A cysteine in a surface loop, the first of the redox-active pair typical of glutaredoxins, marked the site examined on the target, a bacterial glutaredoxin. The binder was a nanobody of 126 residues. All structures and effects described here came from computational prediction rather than measurement, and real binding may differ.

Target sequence: MKLVTIYTGPLCNYCDAAKRLLARNNVEYKEINIATVEGAMEEMIKKANGKRTIPQIFFDDQHIGGYDETRALEKENKLLELLK

Starting nanobody sequence: EVQLVESGGGVVQPGGSLRLSCAASGFTISSYQMYWYRQAAGIERELIASIPRDGVTAYVDSVKGRFTISRDNSENTMYLQMNSLRAEDTGLYYCAKLKEESPGYMWPFESDIDVWGQGTLVTVSS

Modelled complex:
Amino acid sequence: MKLVTIYTGPLCNYCDAAKRLLARNNVEYKEINIATVEGAMEEMIKKANGKRTIPQIFFDDQHIGGYDETRALEKENKLLELLK
Amino acid sequence: EVQLVESGGGVVQPGGSLRLSCAASGFTISSYQMYWYRQAAGIERELIASIPRDGVTAYVDSVKGRFTISRDNSENTMYLQMNSLRAEDTGLYYCAKLKEESPGYMWPFESDIDVWGQGTLVTVSS
């Protein structure tokens, strides 16, 4: 199974929603808080092709996007398929 | 000219309420993420509440349940309703505008803010 990474930050409702989405699908994830982890924001922007919004979600090195993109995968029953 | 003007600060007893206003000119307030910050004496300015374009508000734990951020698009004004005020809420309150229009939430580093208000003082004392 692919490693799921989510970049988060403070005062981010959609970050919380994305974590709940992953949890309800029994998907384990590594959370990186861009406000507290040195260099994390720069790393996120680089991996996300310049996007500065949070959350940003990755399956291994594949950029999935934010909450809306991940929710769309869940609605189409494609989320777990992409993780294998 | 883009400008933010805060008002509504004052002196109030613990347990009291105040409503702060942030009047915007030179831009449409609903097109940007807007923030409230506060600064106590001798401490760095802290972000306490945010309202993105979609209106899904967020708060730091210390004010959650007591403070409510809102906006009135017809008056181009953002508000901070502060209830159950405590001594530790004393400080200078600023509104701030995110530089870019963004459909998603952006965590605001100082370089991401292009307009600050002058601040309005809130003093909570018995």
């Amino acid at each position: 199974m692919k490693l799921v990474t989510i970049y988060t930050g403070p005062l981010c409702n959609y970050c919380d929603a994305a974590k709940r989405l992953l949890a309800r699908n029994n998907v384990e994830y590594k959370e990186i808080n861009i406000a507290t982890v040195e260099g994390a924001m720069e790393e996120m922007i680089k991996k996300a092709n310049g996007k500065r919004t949070i959350p940003q979600i990755f399956f291994d090195d594949q950029h999935i996007g934010g909450y809306d993109e991940t929710r769309a995968l869940e609605k189409e029953n494609k989320l777990l398929e992409l993780l294998k | 000219e883009v400008q933010l003007v805060e008002s509504g600060g004052g002196v109030v007893q613990p347990g009291g309420s105040l409503r702060l206003s942030c009047a915007a000119s030179g831009f449409t307030i609903s097109s940007y993420q807007m923030y409230w910050y506060r600064q106590a004496a001798g401490i760095e300015r802290e972000l306490i509440a945010s309202i993105p374009r979609d209106g899904v508000t967020a708060y730091v734990d210390s004010v959650k349940g007591r403070f409510t951020i809102s906006r009135d698009n017809s008056e181009n004004t953002m508000y901070l309703q502060m209830n159950s005020l405590r001594a530790e809420d004393t400080g200078l309150y600023y509104c701030a505008k995110l530089k870019e229009e963004s459909p998603g939430y952006m965590w605001p580093f100082e370089s991401d803010i292009d307009v600050w208000g002058q601040g309005t003082l809130v003093t909570v004392s018995s």

Residues were numbered sequentially along each chain, not by an antibody scheme. Each variant carried one mutation and was compared with the baseline, the best design up to that point. The first baseline was the starting nanobody, which could not be placed on the target with confidence.

## Variant 1: A58L

Ala58, in the binder's CDR2, had no assignable contacts and was enlarged to leucine. A58L was predicted to make binding weaker. The variant also lacked a reliable pose, so contacts could not explain the result, and alanine was retained.

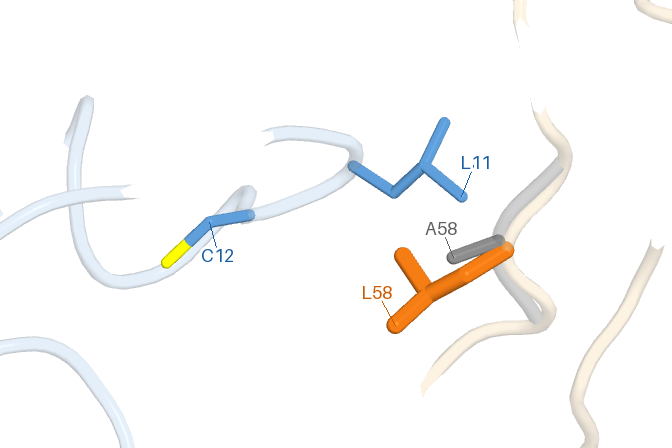
A58L near target Leu11 and Cys12, with the earlier binder laid onto the new pose, the old side chain in gray, the new one in orange and target residues in blue. Only one of the repeated predictions is pictured each time, with dashes for its possible hydrogen bonds; only those that persist from model to model count as bonds in the text.

## Variant 2: A58F

The same alanine was replaced by aromatic phenylalanine. The A58F variant was expected to bind the target more weakly than the baseline. Its placement was uncertain, although the shared result for leucine and phenylalanine suggested that bulk was unwelcome here.

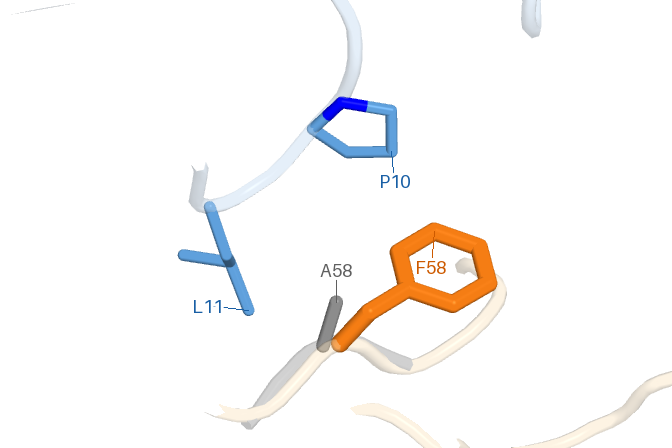
A58F near target Pro10 and Leu11, with the earlier binder laid onto the new pose.

## Variant 3: T57N

The neighbouring CDR2 residue, Thr57, likewise without known partners, became asparagine. The T57N variant probably bound less strongly, according to the prediction. A branched hydroxyl side chain had given way to an amide, but no dependable interface was available to show why that mattered.

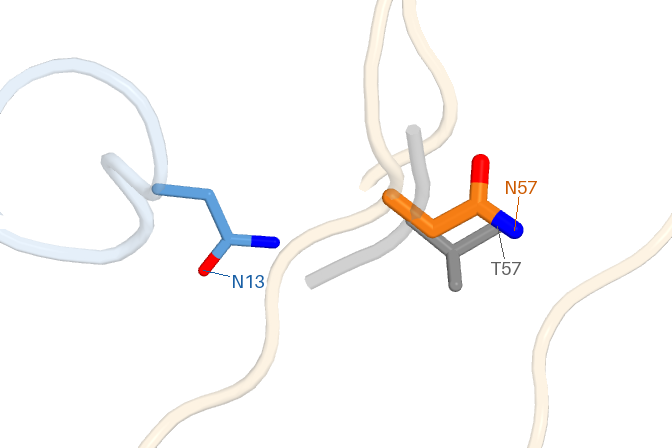
T57N shown with target Asn13.

## Variant 4: Y105F

Tyr105 in the binder's CDR3, whose contacts were undefined, lost its hydroxyl on mutation to phenylalanine. With Y105F introduced, the computed verdict for binding was impairment. This implied a role for the hydroxyl, though neither structure was certain enough to identify a partner.

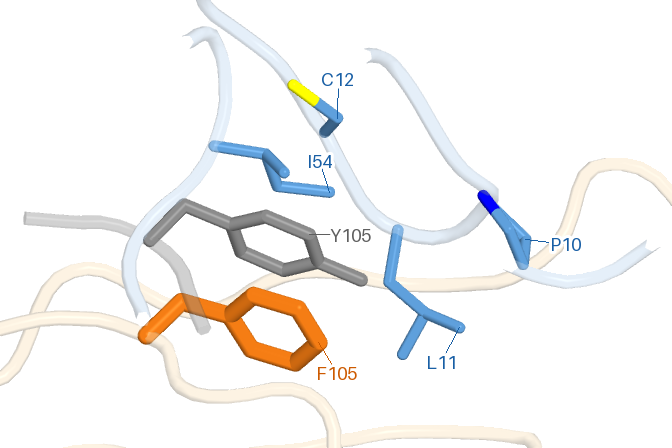
Y105F shown with target Pro10, Leu11, Cys12 and Ile54.

## Variant 5: M106Y

Flexible Met106 in CDR3, with no established contacts, was exchanged for the bulkier, stiffer tyrosine. M106Y made the modelled binding weaker. The complex remained poorly defined, leaving the cause open.

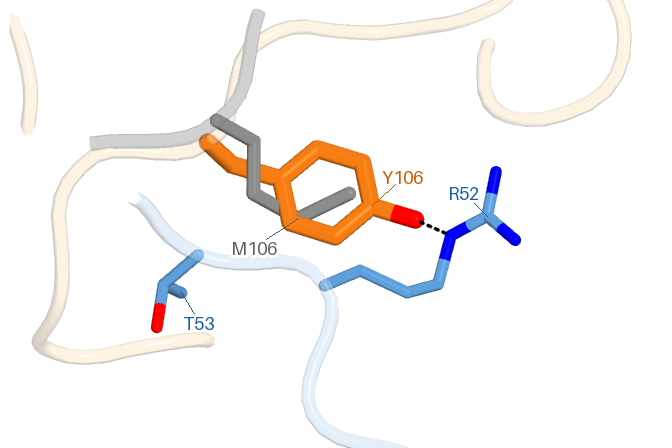
M106Y shown with target Arg52 and Thr53.

## Variant 6: S50R

Ser50 in CDR2, also without assignable partners, was replaced by long, positively charged arginine. Compared with the baseline, the S50R variant was expected to hold the target more weakly. No trustworthy pose emerged to separate size from charge, and the starting nanobody remained the baseline.

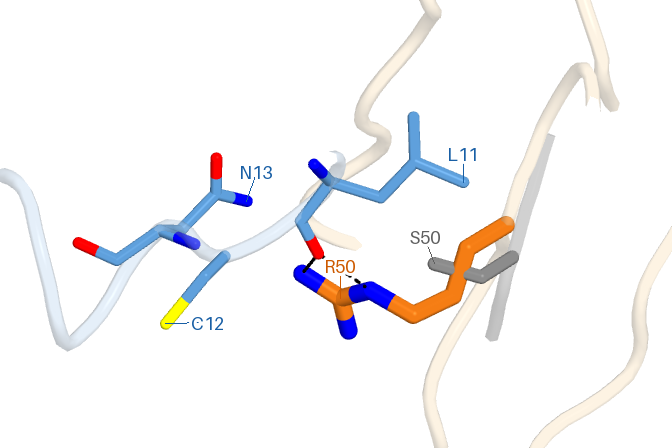
S50R shown with target Leu11, Cys12 and Asn13.

## Variant 7: F109V

Phe109 in CDR3, whose contacts were unknown, was reduced to valine. The prediction indicated that the F109V variant probably bound more strongly. The nanobody now adopted a confident pose, with its Val109 against Met41 in a target helix. The smaller hydrophobic side chain may have fitted where the ring had kept the loop from settling. F109V was carried forward.

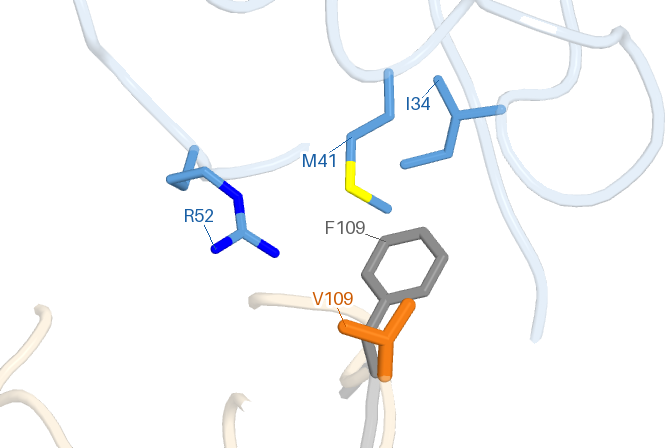
F109V shown with target Ile34, Met41 and Arg52.

## Variant 8: Y105M

Binder Tyr105 was changed to methionine. In the new baseline it hydrogen-bonded to the backbone of target Pro10 and Leu11, lay against Leu11, Cys12 and Ile54, and formed a main-chain hydrogen bond with the Ile54 backbone. The predicted verdict on Y105M was a large impairment of binding. The pose was no longer reliable, plausibly because methionine supplied neither the flat ring nor the hydroxyl.

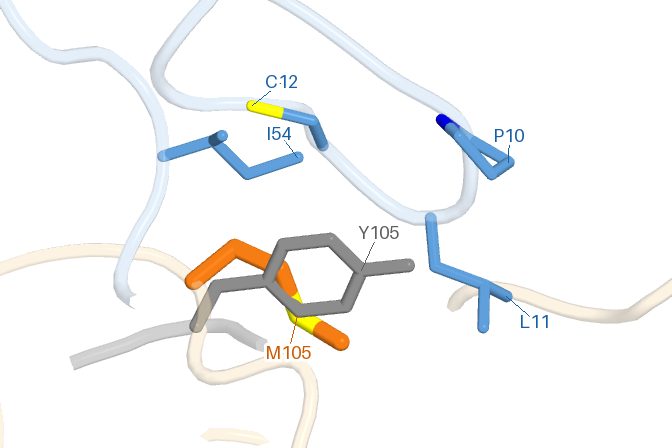
Y105M shown with target Pro10, Leu11, Cys12 and Ile54.

## Variant 9: W107Y

Trp107 in CDR3, which covered target Pro10, Ile34, Ala35 and Met41, became tyrosine. W107Y made little difference to predicted binding. Tyrosine kept the contacts with Pro10 and Ala35 but lost those with Ile34 and Met41, suggesting that a smaller aromatic ring covered enough of this hydrophobic patch. The baseline kept tryptophan.

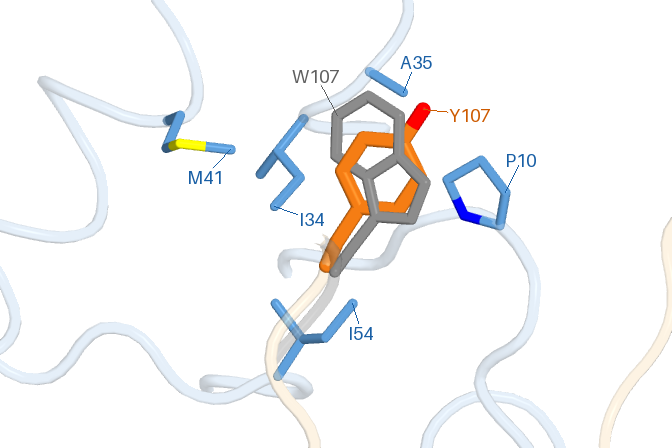
W107Y shown with target Pro10, Ile34, Ala35, Met41 and Ile54.

## Variant 10: A58V

Binder Ala58, now resting against target Leu11, was mutated to valine. The A58V variant was expected to bind far more weakly than the baseline. It could not be placed confidently. Together with the leucine and phenylalanine results, this suggested too little room beside Leu11 for a larger side chain.

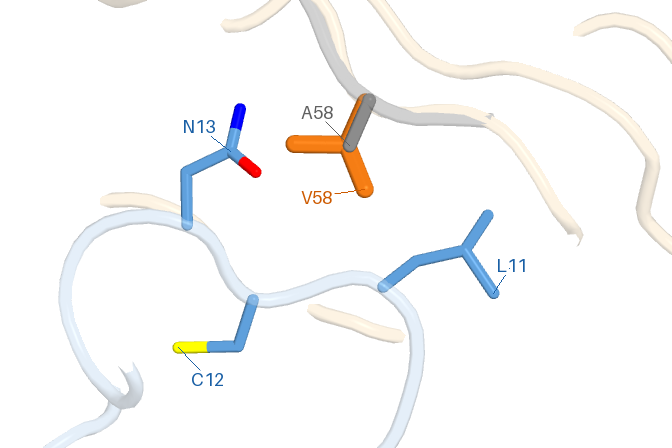
A58V near target Leu11, Cys12 and Asn13, with the variant laid onto the earlier design's pose.

## Variant 11: S102V

Ser102 in CDR3, which only grazed target Thr53, was replaced by valine. As modelled, the S102V variant probably bound more strongly. Val102 packed against Thr53, while binder Met106 lost its contact with that residue. The branched, nonpolar side chain likely suited the threonine's methyl-bearing surface better than serine had. S102V joined F109V in the baseline.

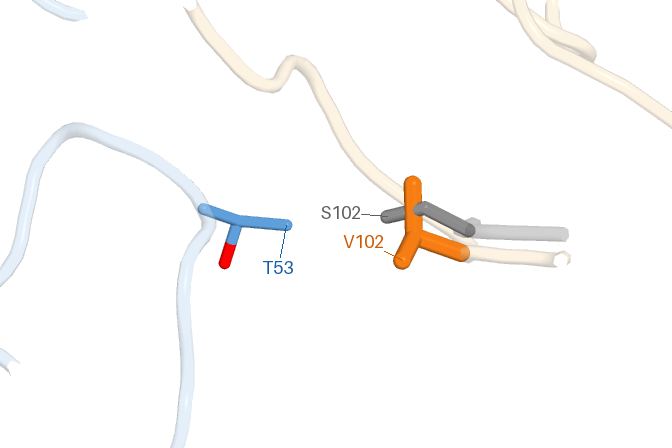
S102V shown with target Thr53.

## Variant 12: Y105F

Phenylalanine was tested again in place of binder Tyr105, which still hydrogen-bonded to the target backbone at Pro10, Leu11 and Ile54 and sat against Leu11, Cys12 and Ile54. With Y105F introduced, binding was computed to be severely impaired. Confidence in the pose was lost although the ring remained, which pointed to the hydroxyl as an anchor to the target loop.

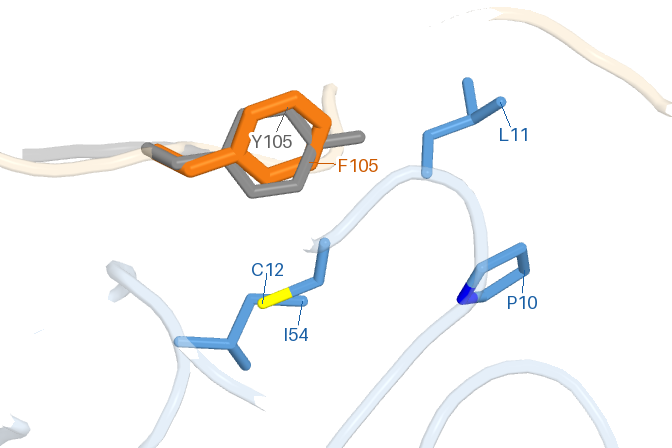
Y105F shown with target Pro10, Leu11, Cys12 and Ile54.

## Variant 13: G104E

Gly104 in CDR3, in marginal contact with target Thr53, became glutamate. G104E made predicted binding much weaker. No dependable pose remained. A charged side chain may have crowded the target surface, or the loop may have needed glycine's backbone freedom to position binder Tyr105.

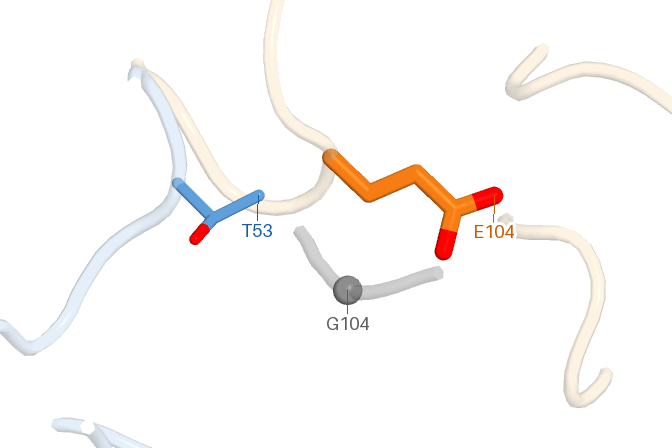
G104E near target Thr53, with the variant laid onto the earlier design's pose.

## Variant 14: Y105L

Leucine replaced binder Tyr105, which was hydrogen-bonded to the target backbone and nestled among Leu11, Cys12 and Ile54. Relative to the baseline, the Y105L variant was expected to bind far more weakly. Its placement was unresolved. As with methionine and phenylalanine, hydrophobic character alone appeared insufficient at a spot that also offered polar backbone groups.

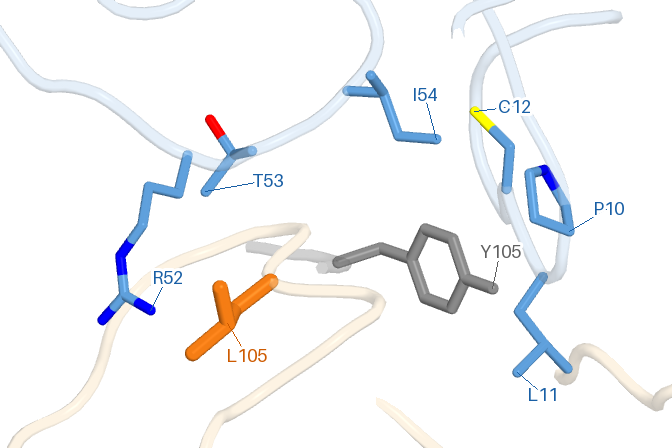
Y105L shown with target Pro10, Leu11, Cys12, Arg52, Thr53 and Ile54.

## Variant 15: D54G

Asp54 in the binder's CDR2, which brushed target Tyr14, was changed to glycine. By prediction, the D54G variant probably bound less strongly. Gly54 made no consistent contact with the target. So faint a lost contact did not readily explain the result, and added flexibility in CDR2 may have contributed. Aspartate was retained.

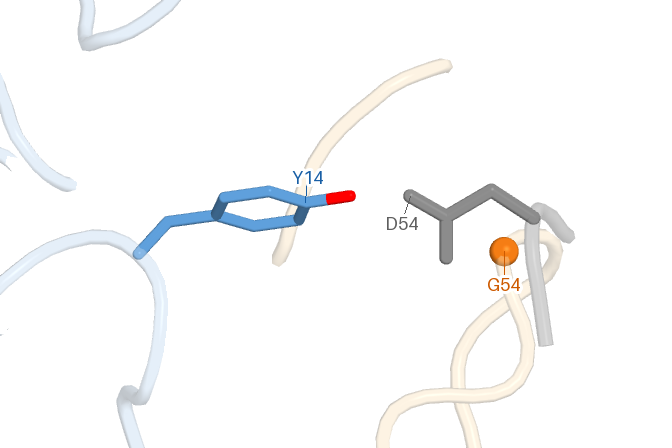
D54G shown with target Tyr14.

## Variant 16: V102P

Binder Val102, packed against target Thr53, was mutated to proline. The modelled verdict for V102P was impaired binding. Pro102 scarcely reached Thr53, and the adjacent binder Pro103 took up contact with it instead. Proline's constrained backbone may have shifted the loop into a less favorable fit, and valine stayed in the baseline.

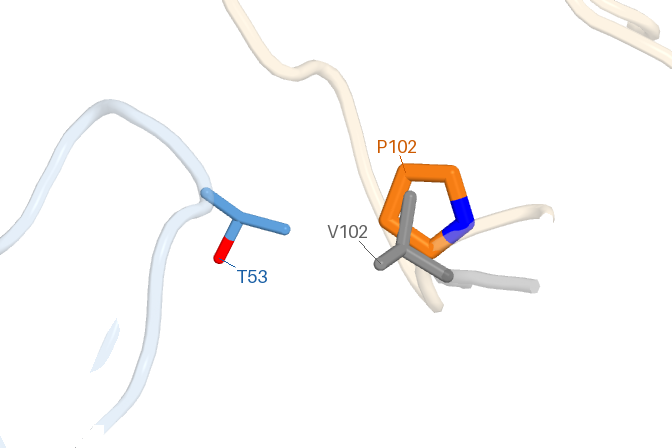
V102P shown with target Thr53.

## Variant 17: W107Y

Tyrosine was retested at binder position 107, now in the presence of Val102. Trp107 still lay across target Pro10, Ile34, Ala35 and Met41. W107Y left computed binding essentially unchanged. Tyrosine reached Pro10, Ile34 and Ala35 but not Met41, again suggesting that either aromatic residue could serve this patch. Tryptophan was kept.

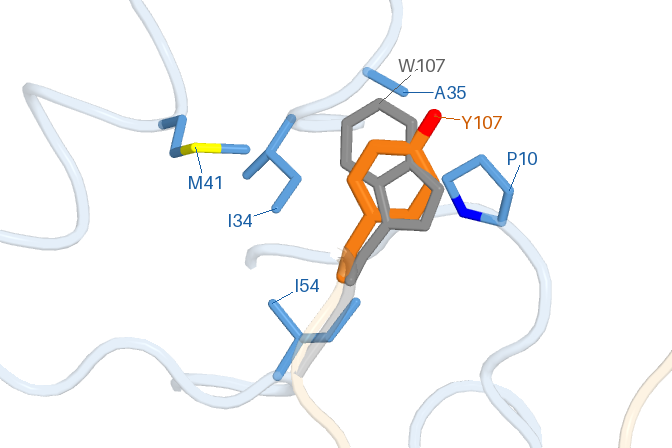
W107Y shown with target Pro10, Ile34, Ala35, Met41 and Ile54.

## Variant 18: A58G

Binder Ala58, still against target Leu11, became glycine. The A58G variant was expected to bind the target far more tightly than the baseline. Gly58 only skimmed Leu11, binder Val60 lost its packing against that residue, and binder Tyr105 lost its hydrogen bond to the Leu11 backbone.

These losses did not explain the gain. Since leucine, phenylalanine and valine had all ranked below alanine, removing even the methyl group may have relieved crowding, although a change in backbone shape was also possible. A58G was carried forward.

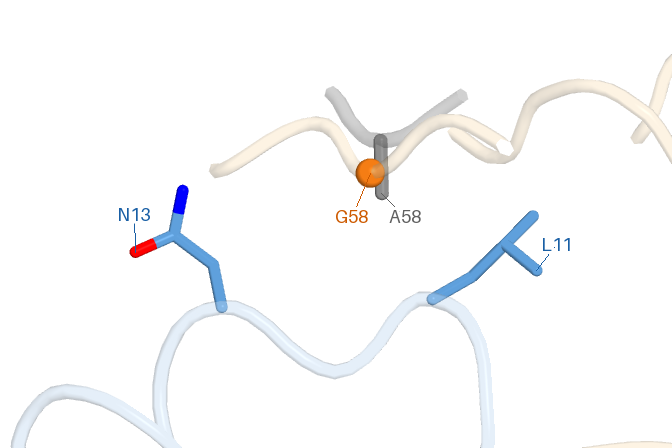
A58G shown with target Leu11 and Asn13.

## Variant 19: D112P

Asp112 in CDR3, which formed a salt bridge with target Arg52, was replaced by proline. In the prediction, the D112P variant probably bound much less strongly. It had no reliable pose. Proline removed the negative charge and restricted the backbone, and either change could have been responsible. Aspartate was retained.

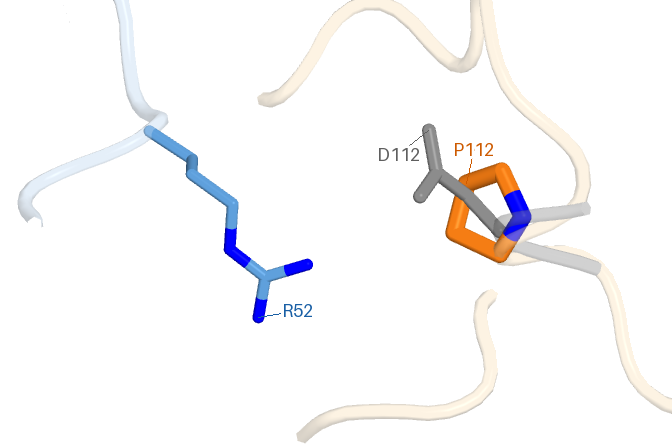
D112P shown with target Arg52.

## The highest-ranked design

The best design combined F109V, S102V and A58G. It ranked far above the starting nanobody in predicted binding, and its interface was modelled with confidence.

Final nanobody sequence: EVQLVESGGGVVQPGGSLRLSCAASGFTISSYQMYWYRQAAGIERELIASIPRDGVTGYVDSVKGRFTISRDNSENTMYLQMNSLRAEDTGLYYCAKLKEEVPGYMWPVESDIDVWGQGTLVTVSS

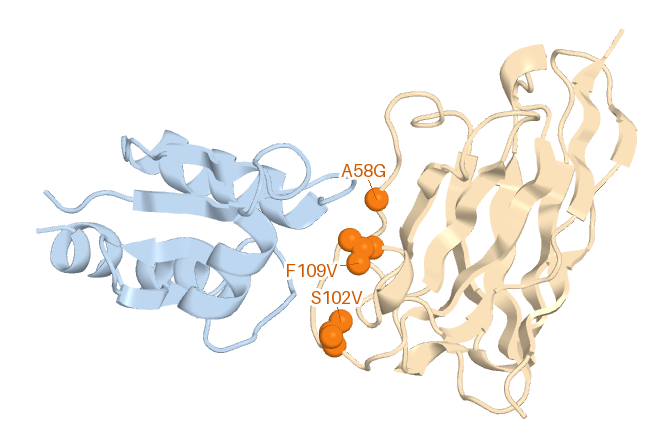
The whole final complex, with the target in pale blue, the binder in pale orange and the side chains that differ from the start as orange spheres.

## What the predictions favored

CDR3 carried most of the interface, and the clearest preference was for tyrosine at binder position 105. In the final model it packed against target Pro10, Leu11, Cys12 and Ile54, hydrogen-bonded to the Pro10 backbone, and paired its main chain with that of Ile54. Binder position 107 accepted either tryptophan or tyrosine over the hydrophobic target patch of Pro10, Ile34, Ala35 and Met41. Compact, nonpolar valine was favored at binder position 109, against target Met41, and at position 102, against target Thr53.

Target Arg52 was met by a salt bridge from binder Asp112 and by packing from binder Met106. Outside CDR3, framework Leu47 contacted target Leu11, and CDR2 Val56 contacted target Asn13 and Tyr14, although neither binder position was varied.

The predictions disfavored added bulk at binder position 58, glutamate in place of Gly104, glycine in place of Asp54, proline at 102 or 112, and purely hydrophobic substitutes for Tyr105. S50R, T57N and M106Y also ranked lower, but were tested only while the pose was uncertain. Overall, the predictions favored a binder with a hydrogen-bonding tyrosine at the target's cysteine loop, an aromatic ring and small hydrophobic side chains around it, an aspartate facing target Arg52, and glycine at position 58, where the binder passed target Leu11.